Designing a minibinder against a TfoX C-terminal domain-containing protein

The target was a TfoX C-terminal domain-containing protein from Pseudomonadota.

Target sequence: MHMLASAGIESEAQLRELGAVAAYAAVQRAGFKPSLNLLWAIEGALSNRHWQDVAHDDRLDLLLALDHFLGHTN

Starting binder sequence: SNPIVDERRRALRAARRAKRERGEESEEALLIIDIMEEVLDAMASLGRRIGESESERAVAAGGAGVSSPDAIRFVLYYRLFNTLLRILLA

Computed backbone of the complex, before any changes:
């Protein structure tokens, strides 16, 4: 994914080390406006699931985790 | 019905109307709206379990001193809804 590379994430090993939430946040921090579909696509790649399955089963849990990550200093 | 959920549902309806009138119903906007409706439904279920008074108190406190798992999750969903609303309207 072009946005991931631009955020400094260039390998599956790096992506797996960060996890989907931190990787998505890094893309945002790099100045992109990634679609929420990117979030489940990353999680799908890491957990070896189709992104549609992630989006149907886990999207609220992923979004709660993302919201917490972005505001966790509170 | 829960007053907090009812008020947020009205805010979503207003935001949807504004996006439609401006021709800004992109695939991403429709996805965000769909997620926001799912969040509202989850909040409605939690609100029925904890009641109006606890819902209002928990939101007002921002989750501080809230020990009920359902009330904590209600506040988390409230925050998520507001984040999604900001993204939608940006």
């Amino acid at each position: 994914m072009h946005m991931l590379a631009s955020a400094g994430i260039e390998s599956e090993a790096q992506l797996r080390e960060l996890g989907a939430v931190a990787a998505y946040a890094a893309v945002q921090r790099a100045g992109f406006k990634p679609s929420l579909n990117l979030l489940w696509a990353i999680e799908g790649a890491l957990s070896n699931r189709h992104w549609q399955d992630v989006a149907h089963d886990d999207r609220l849990d992923l979004l709660l985790a993302l919201d917490h990550f972005l505001g966790h200093t509170n | 019905s829960n007053p907090i959920v009812d008020e947020r549902r009205r805010a979503l309806r207003a935001a949807r109307r504004a996006k439609r009138e401006r021709g800004e119903e992109s695939e991403e906007a429709l996805l965000i709206i769909d997620i926001m409706e799912e969040v509202l439904d989850a909040m409605a279920s939690l609100g029925r379990r904890i009641g109006e008074s606890e819902s209002e108190r928990a939101v007002a406190a921002g989750g501080a001193g809230v020990s009920s798992p359902d009330a904590i999750r209600f506040v988390l969903y409230y925050r998520l809804f507001n984040t999604l609303l900001r993204i939608l309207l940006a």

All structures and all changes in binding described here came from computation, not from measurement.

1. The first design carried S45A, in helix 2 of the binder, and predicted binding was unchanged. Neither the serine nor the alanine made a lasting contact with the target, so removing the hydroxyl group apparently took nothing from the interface. The starting binder remained the reference, meaning the best design so far, on which new mutations were made and against which they were judged.

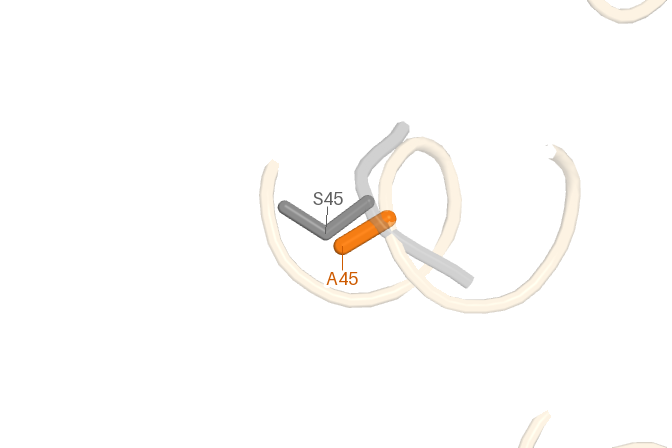
Close-up of S45A, with the old side chain gray and the new one orange; target residues, blue in close-ups, are too distant to be drawn here. These views use one predicted model apiece and draw its polar contacts as dashes; the text counts only contacts that most of the models share.

2. R13E in helix 1 and L31Q in helix 2 were made together, and predicted affinity rose sharply. Position 13 had no stable contact with the target before or after. Binder L31 had rested against target W40, whereas Q31 formed hydrogen bonds to target N37 and W40. A glutamine amide can both donate and accept hydrogen bonds, which suits asparagine and tryptophan partners. Meanwhile, binder E28 lost its hydrogen bond to target S35, and binder R79 its salt bridge to target D67. The new bonds offered a plausible explanation, but neither mutation was tested alone, so the gain belonged to the pair. Both entered the reference.

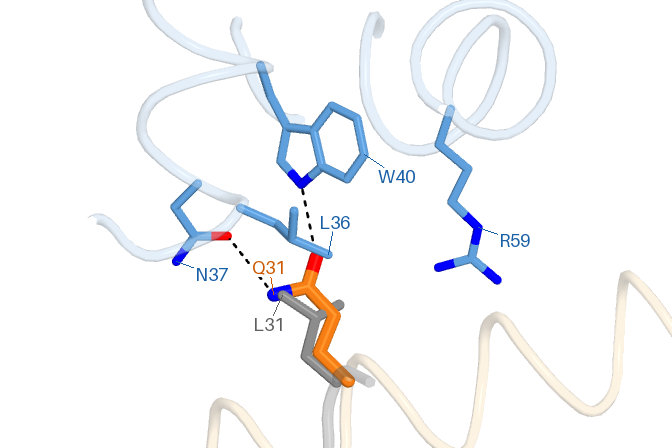
Close-up of L31Q with target L36, N37, W40 and R59.

3. With I87E, near the binder's C-terminus in helix 4, computed binding went up. The mutation exchanged a hydrophobic side chain for a charged one, but neither engaged the target consistently, and the contacts did not explain the gain. E87 was carried forward in the new reference.

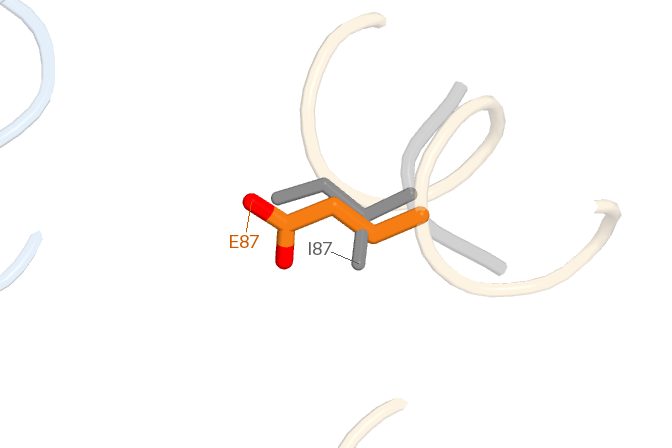
Close-up of I87E, with no target residue near enough to be drawn.

4. L80A shortened a side chain in helix 4, and predicted binding was greatly reduced. In the reference, binder L80 lay against L63 and L64, neighbouring leucines on a target helix. With alanine, the binder could no longer be placed reliably on the target. A methyl group probably could not cover the hydrophobic surface that leucine had buried. The reference kept L80.

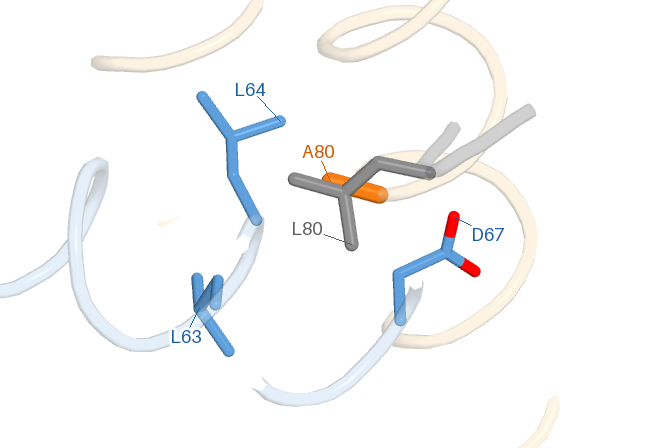
Close-up of L80A with target L63, L64 and D67.

5. The design with I32L, in helix 2, was predicted to bind more weakly. Isoleucine and leucine each only grazed target L36, but the nearby binder residue E28 lost its hydrogen bond to the L36 backbone. Moving the branch point of the side chain may have shifted the local packing enough to disturb that bond, even though size and hydrophobicity were conserved. I32 was retained.

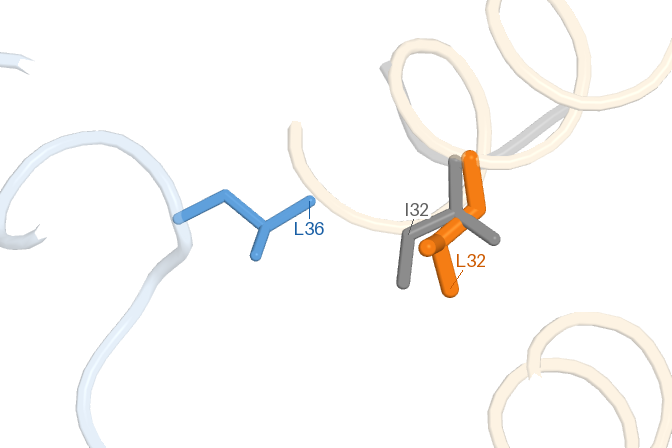
Close-up of I32L beside target L36.

6. D34E lengthened an acidic side chain in helix 2, and computed binding went down. In the reference of that stage, binder D34 made only marginal contact with target R59, while E34 leaned against the arginine and formed a salt bridge with it. These contacts did not account for the loss: an interaction that looked favorable on its own had not made a better design. The mutation was dropped.

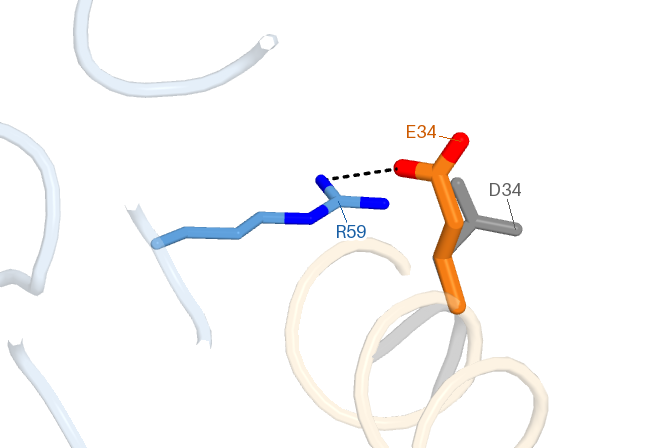
Close-up of D34E beside target R59.

7. When R73I was introduced in helix 4, the modelled interface deteriorated severely. Binder R73 had formed a salt bridge with target D61. In the mutant, the binder sat differently on the target, with I73 against target A23. Isoleucine cannot pair with a carboxylate, and losing that pairing may have released the binder from its earlier orientation. The reference did not change.

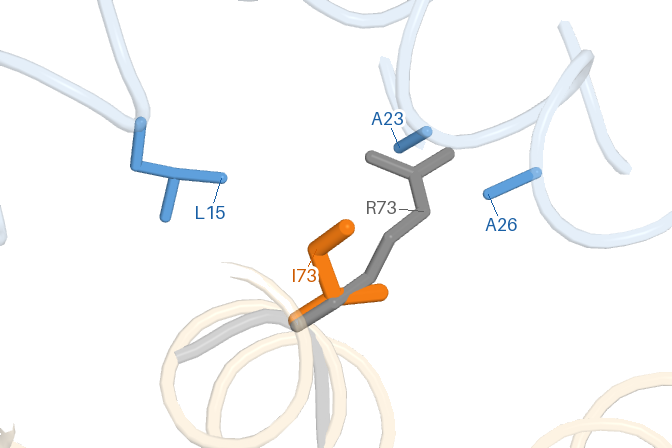
Close-up of R73I with target L15, A23 and A26, the old binder superimposed on the new pose.

8. L80E put an acidic residue into helix 4, and predicted affinity fell steeply. Where binder L80 had covered target L63 and L64, the glutamate design gave no dependable arrangement of the complex. A carboxylate is costly to remove from water, and leucine side chains offer it no polar partner, which likely made it a poor match for this patch. L80 stayed.

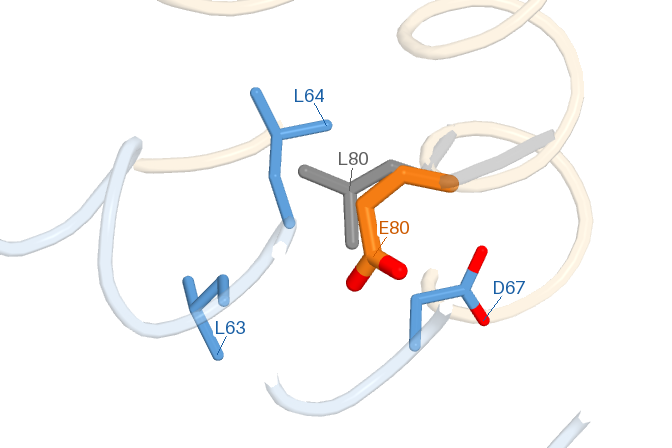
Close-up of L80E with target L63, L64 and D67, the variant superimposed on the earlier design's pose.

9. A design combining L76V and L80S, both in helix 4, was predicted to bind far more weakly. Binder L76 had only brushed target L64, while L80 had been seated against L63 and L64. The position of the double mutant on the target was uncertain. Given the other results at position 80, the small, polar serine was a likely cause, although a contribution from L76V could not be excluded. Neither mutation was kept.

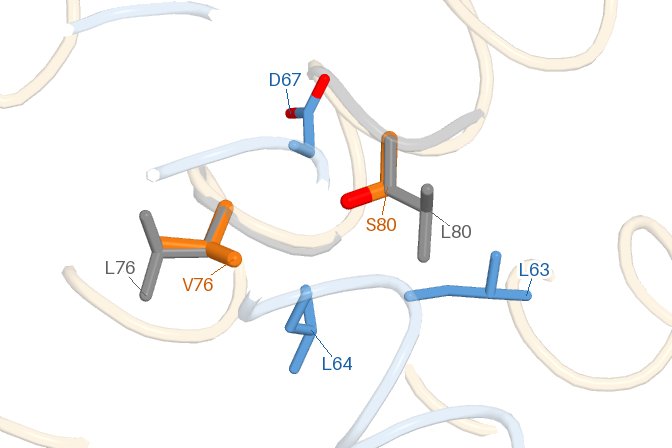
Close-up of L76V and L80S with target L63, L64 and D67, the variant overlaid on the earlier design's pose.

10. L80K placed a positive charge in helix 4, and computed binding went down sharply. The leucine's fit against target L63 and L64 gave way to a complex with no well-defined geometry. Lysine has a long hydrocarbon stem, but it is flexible, unbranched and charged at the tip. Since glutamate had also fared badly, the problem seemed to be the loss of the leucine's nonpolar packing, whatever the sign of the charge. The reference stood.

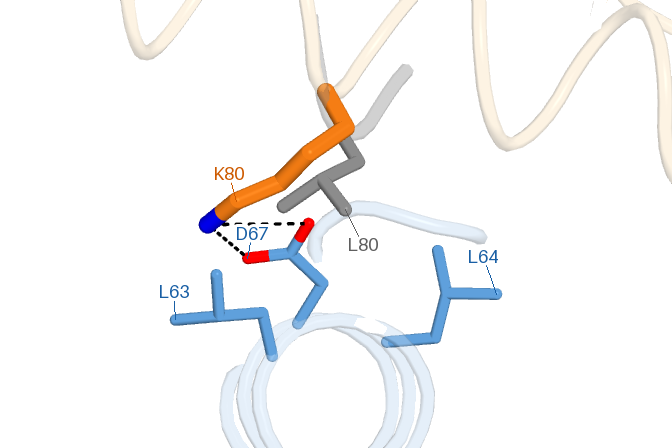
Close-up of L80K with target L63, L64 and D67.

11. With R73L, in helix 4, predicted binding was reduced. The salt bridge from binder R73 to target D61 disappeared, and the binder adopted another orientation, in which L73 touched target L18 and A23. The penalty was smaller than with isoleucine, but both hydrophobic replacements repositioned the binder, suggesting that the arginine helped to set its placement. R73 was kept.

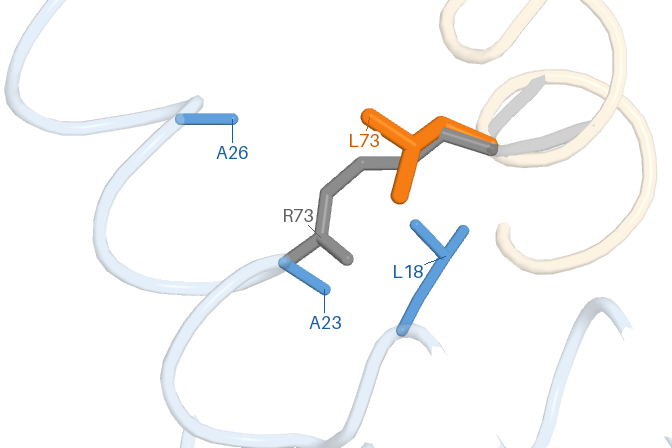
Close-up of R73L with target L18, A23 and A26, the old binder overlaid on the new pose.

12. E38L removed a negative charge from helix 2, and the modelled interface deteriorated greatly. Binder E38 had formed a salt bridge with target R59 while also lying against target L60. The leucine design could not be docked with any certainty. Leucine might in principle have suited L60, but it had no charge to offer R59, so the salt bridge was probably an important part of the glutamate's role. E38 remained in the reference.

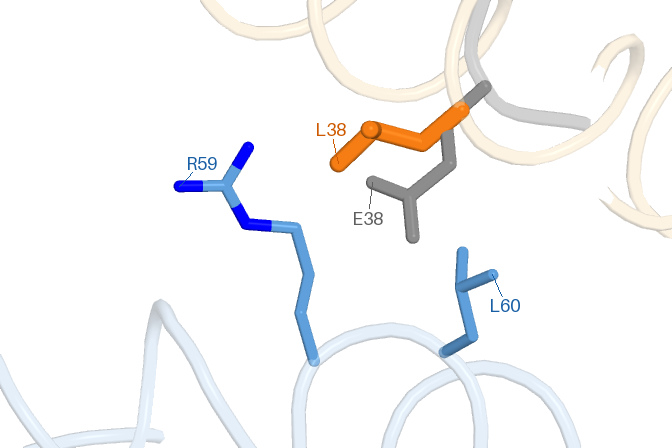
Close-up of E38L with target R59 and L60.

13. A42K brought a long, basic side chain into helix 2, and the modelled interface improved. Binder A42 had made no persistent contact with the target, whereas K42 reached target L60 and packed against it. No salt bridge to the target appeared, so the benefit plausibly came from the lysine's methylene groups covering more of the leucine. This design became the reference, adding A42K to R13E, L31Q and I87E.

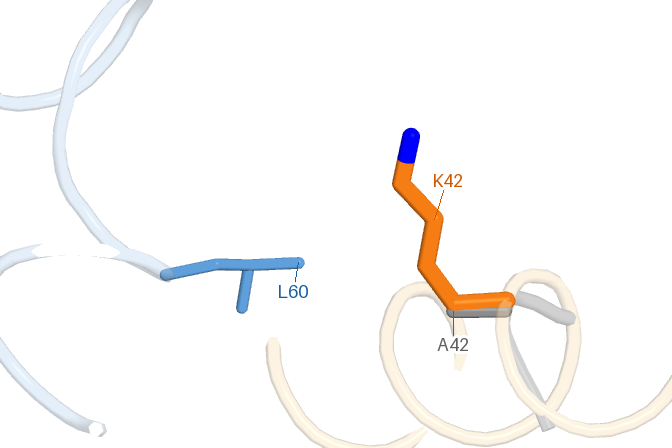
Close-up of A42K beside target L60.

14. After E28T, early in helix 2, predicted affinity fell. Binder E28 had rested on S35, in a target loop, and hydrogen-bonded to the backbone of target L36. T28 held no regular contact with the target. Binder Q31 also lost its hydrogen bond to target N37, although it gained packing against L36. Threonine was probably too short to reach the backbone, and the disturbance seemed to spread to the next turn of the binder helix. The mutation was not adopted.

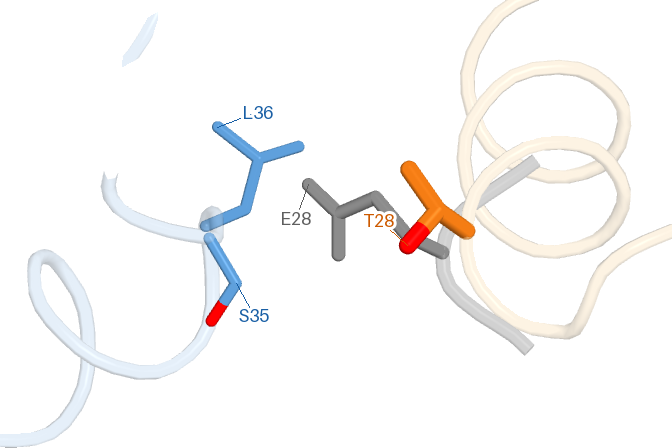
Close-up of E28T with target S35 and L36.

15. N2D, in the binder's N-terminal loop, was paired with I35E in helix 2, and predicted binding was strongly reduced. N2 had not engaged the target in any sustained way, while I35 had nestled against target R59 and L63. No trustworthy binding mode emerged for the mutant. A charge beside L63 may have cost more than any attraction to R59 could repay, but the effects of the two mutations were not separated. Both were discarded.

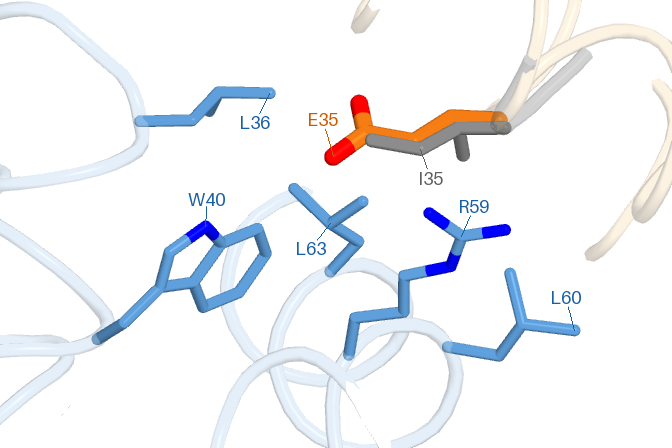
Close-up of I35E with target L36, W40, R59, L60 and L63, the variant superimposed on the earlier design's pose.

16. I35V trimmed a side chain in helix 2, and computed binding stayed about the same. Binder V35 preserved the isoleucine's packing against target R59 and L63, and binder Q31 picked up a contact with target L36. Valine is also hydrophobic and beta-branched, which apparently sufficed despite its smaller size. With no clear gain, the reference retained I35.

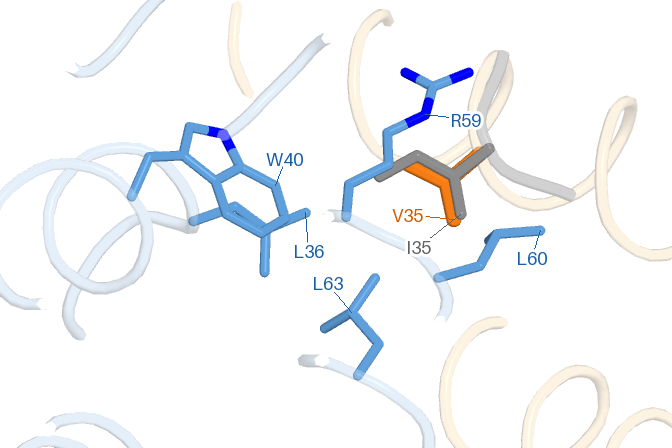
Close-up of I35V with target L36, W40, R59, L60 and L63.

17. Q31M, in helix 2, left predicted affinity essentially level. The hydrogen bonds from binder Q31 to target N37 and W40 were replaced by methionine packing against L36 and W40. In addition, binder E28 regained its hydrogen bond to target S35, and binder I35 came against W40. These gains seemed to offset the lost bonds, so a polar residue was not the only workable choice here. Q31 stayed in the reference.

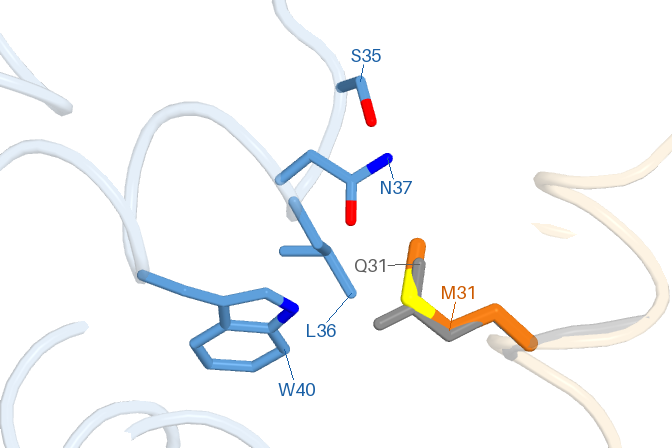
Close-up of Q31M with target S35, L36, N37 and W40.

18. E38K reversed a charge in helix 2, and the design was predicted to bind more weakly. Binder E38 had paired with target R59 and touched L60, whereas K38 brought a positive charge close to the arginine. Repulsion probably contributed, but uncharged leucine had fared even worse, so the loss of the glutamate's own interactions was the explanation that fitted both. E38 was retained.

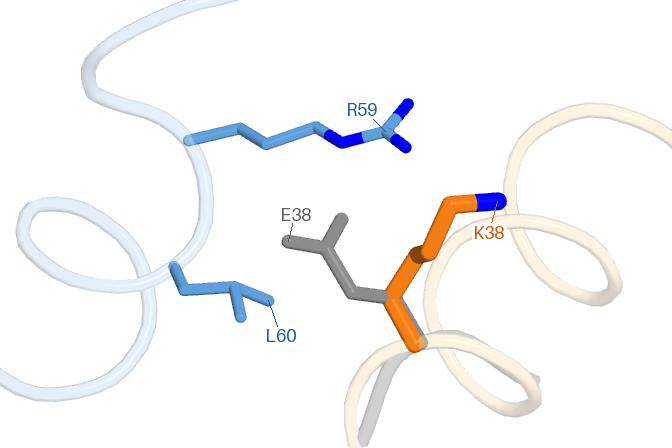
Close-up of E38K with target R59 and L60.

19. With L80P, in helix 4, predicted affinity fell a long way. Binder L80 had fitted against target L63 and L64, but P80 only skimmed L64 and D67. Binder T83 lost its hydrogen bond to target D67, and although binder R79 gained packing and a salt bridge with D67, this did not compensate. Proline may have distorted the helix, but as with the other replacements here, the missing leucine packing was the simplest explanation. The mutation was rejected.

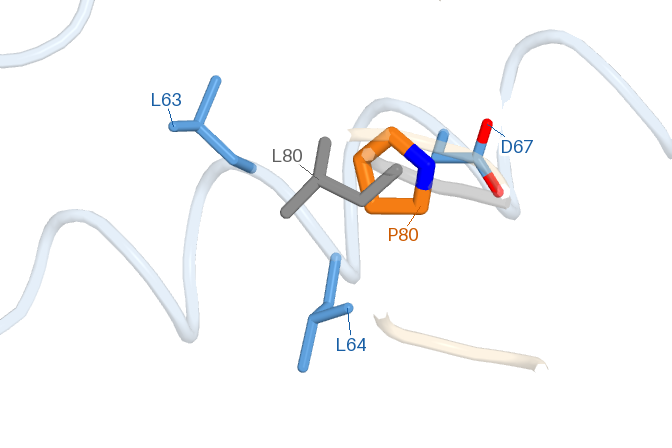
Close-up of L80P with target L63, L64 and D67.

The best design overall was design 13, which carried R13E, L31Q, A42K and I87E. It was predicted to bind far more tightly than the starting binder, and its interface was modelled with confidence.

Final binder sequence: SNPIVDERRRALEAARRAKRERGEESEEALQIIDIMEEVLDKMASLGRRIGESESERAVAAGGAGVSSPDAIRFVLYYRLFNTLLRELLA

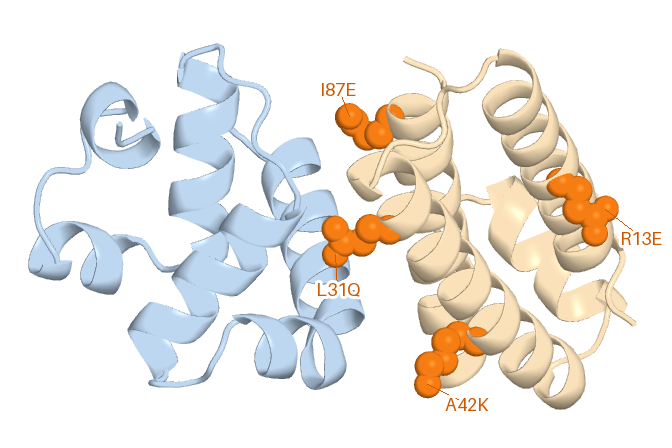
The whole final complex, with the target pale blue, the binder pale orange and the side chains that differ from the start shown as orange spheres.

Taken together, the predictions favored a binder that covered target L60, L63 and L64 with helices 2 and 4 and supplied polar partners around these leucines. On binder helix 4, they favored leucine at position 80 against target L63 and L64. Binder Y77 lay against target L60 and L64, and binder T83 hydrogen-bonded to target D67, although neither was varied. Arginine was preferred at position 73, even though its salt bridge to target D61 was not among the final model's contacts. Glutamate was preferred to isoleucine at 87 for reasons the contacts did not reveal.

On binder helix 2, the predictions favored glutamate at 28 to reach the backbone of target L36, and glutamine or methionine at 31 beside target W40. Around target R59, they favored aspartate at 34, isoleucine or valine at 35, and glutamate at 38, with lysine at 42 extending the cover of target L60.

The changes to avoid, by the same predictions, were small, charged or proline residues at 80, hydrophobic replacements at 73, loss of the acid at 38, a short side chain such as threonine at 28, and probably an acid at 35. Even the conservative I32L and D34E reduced predicted binding, which suggested that side-chain length and shape mattered alongside chemical class.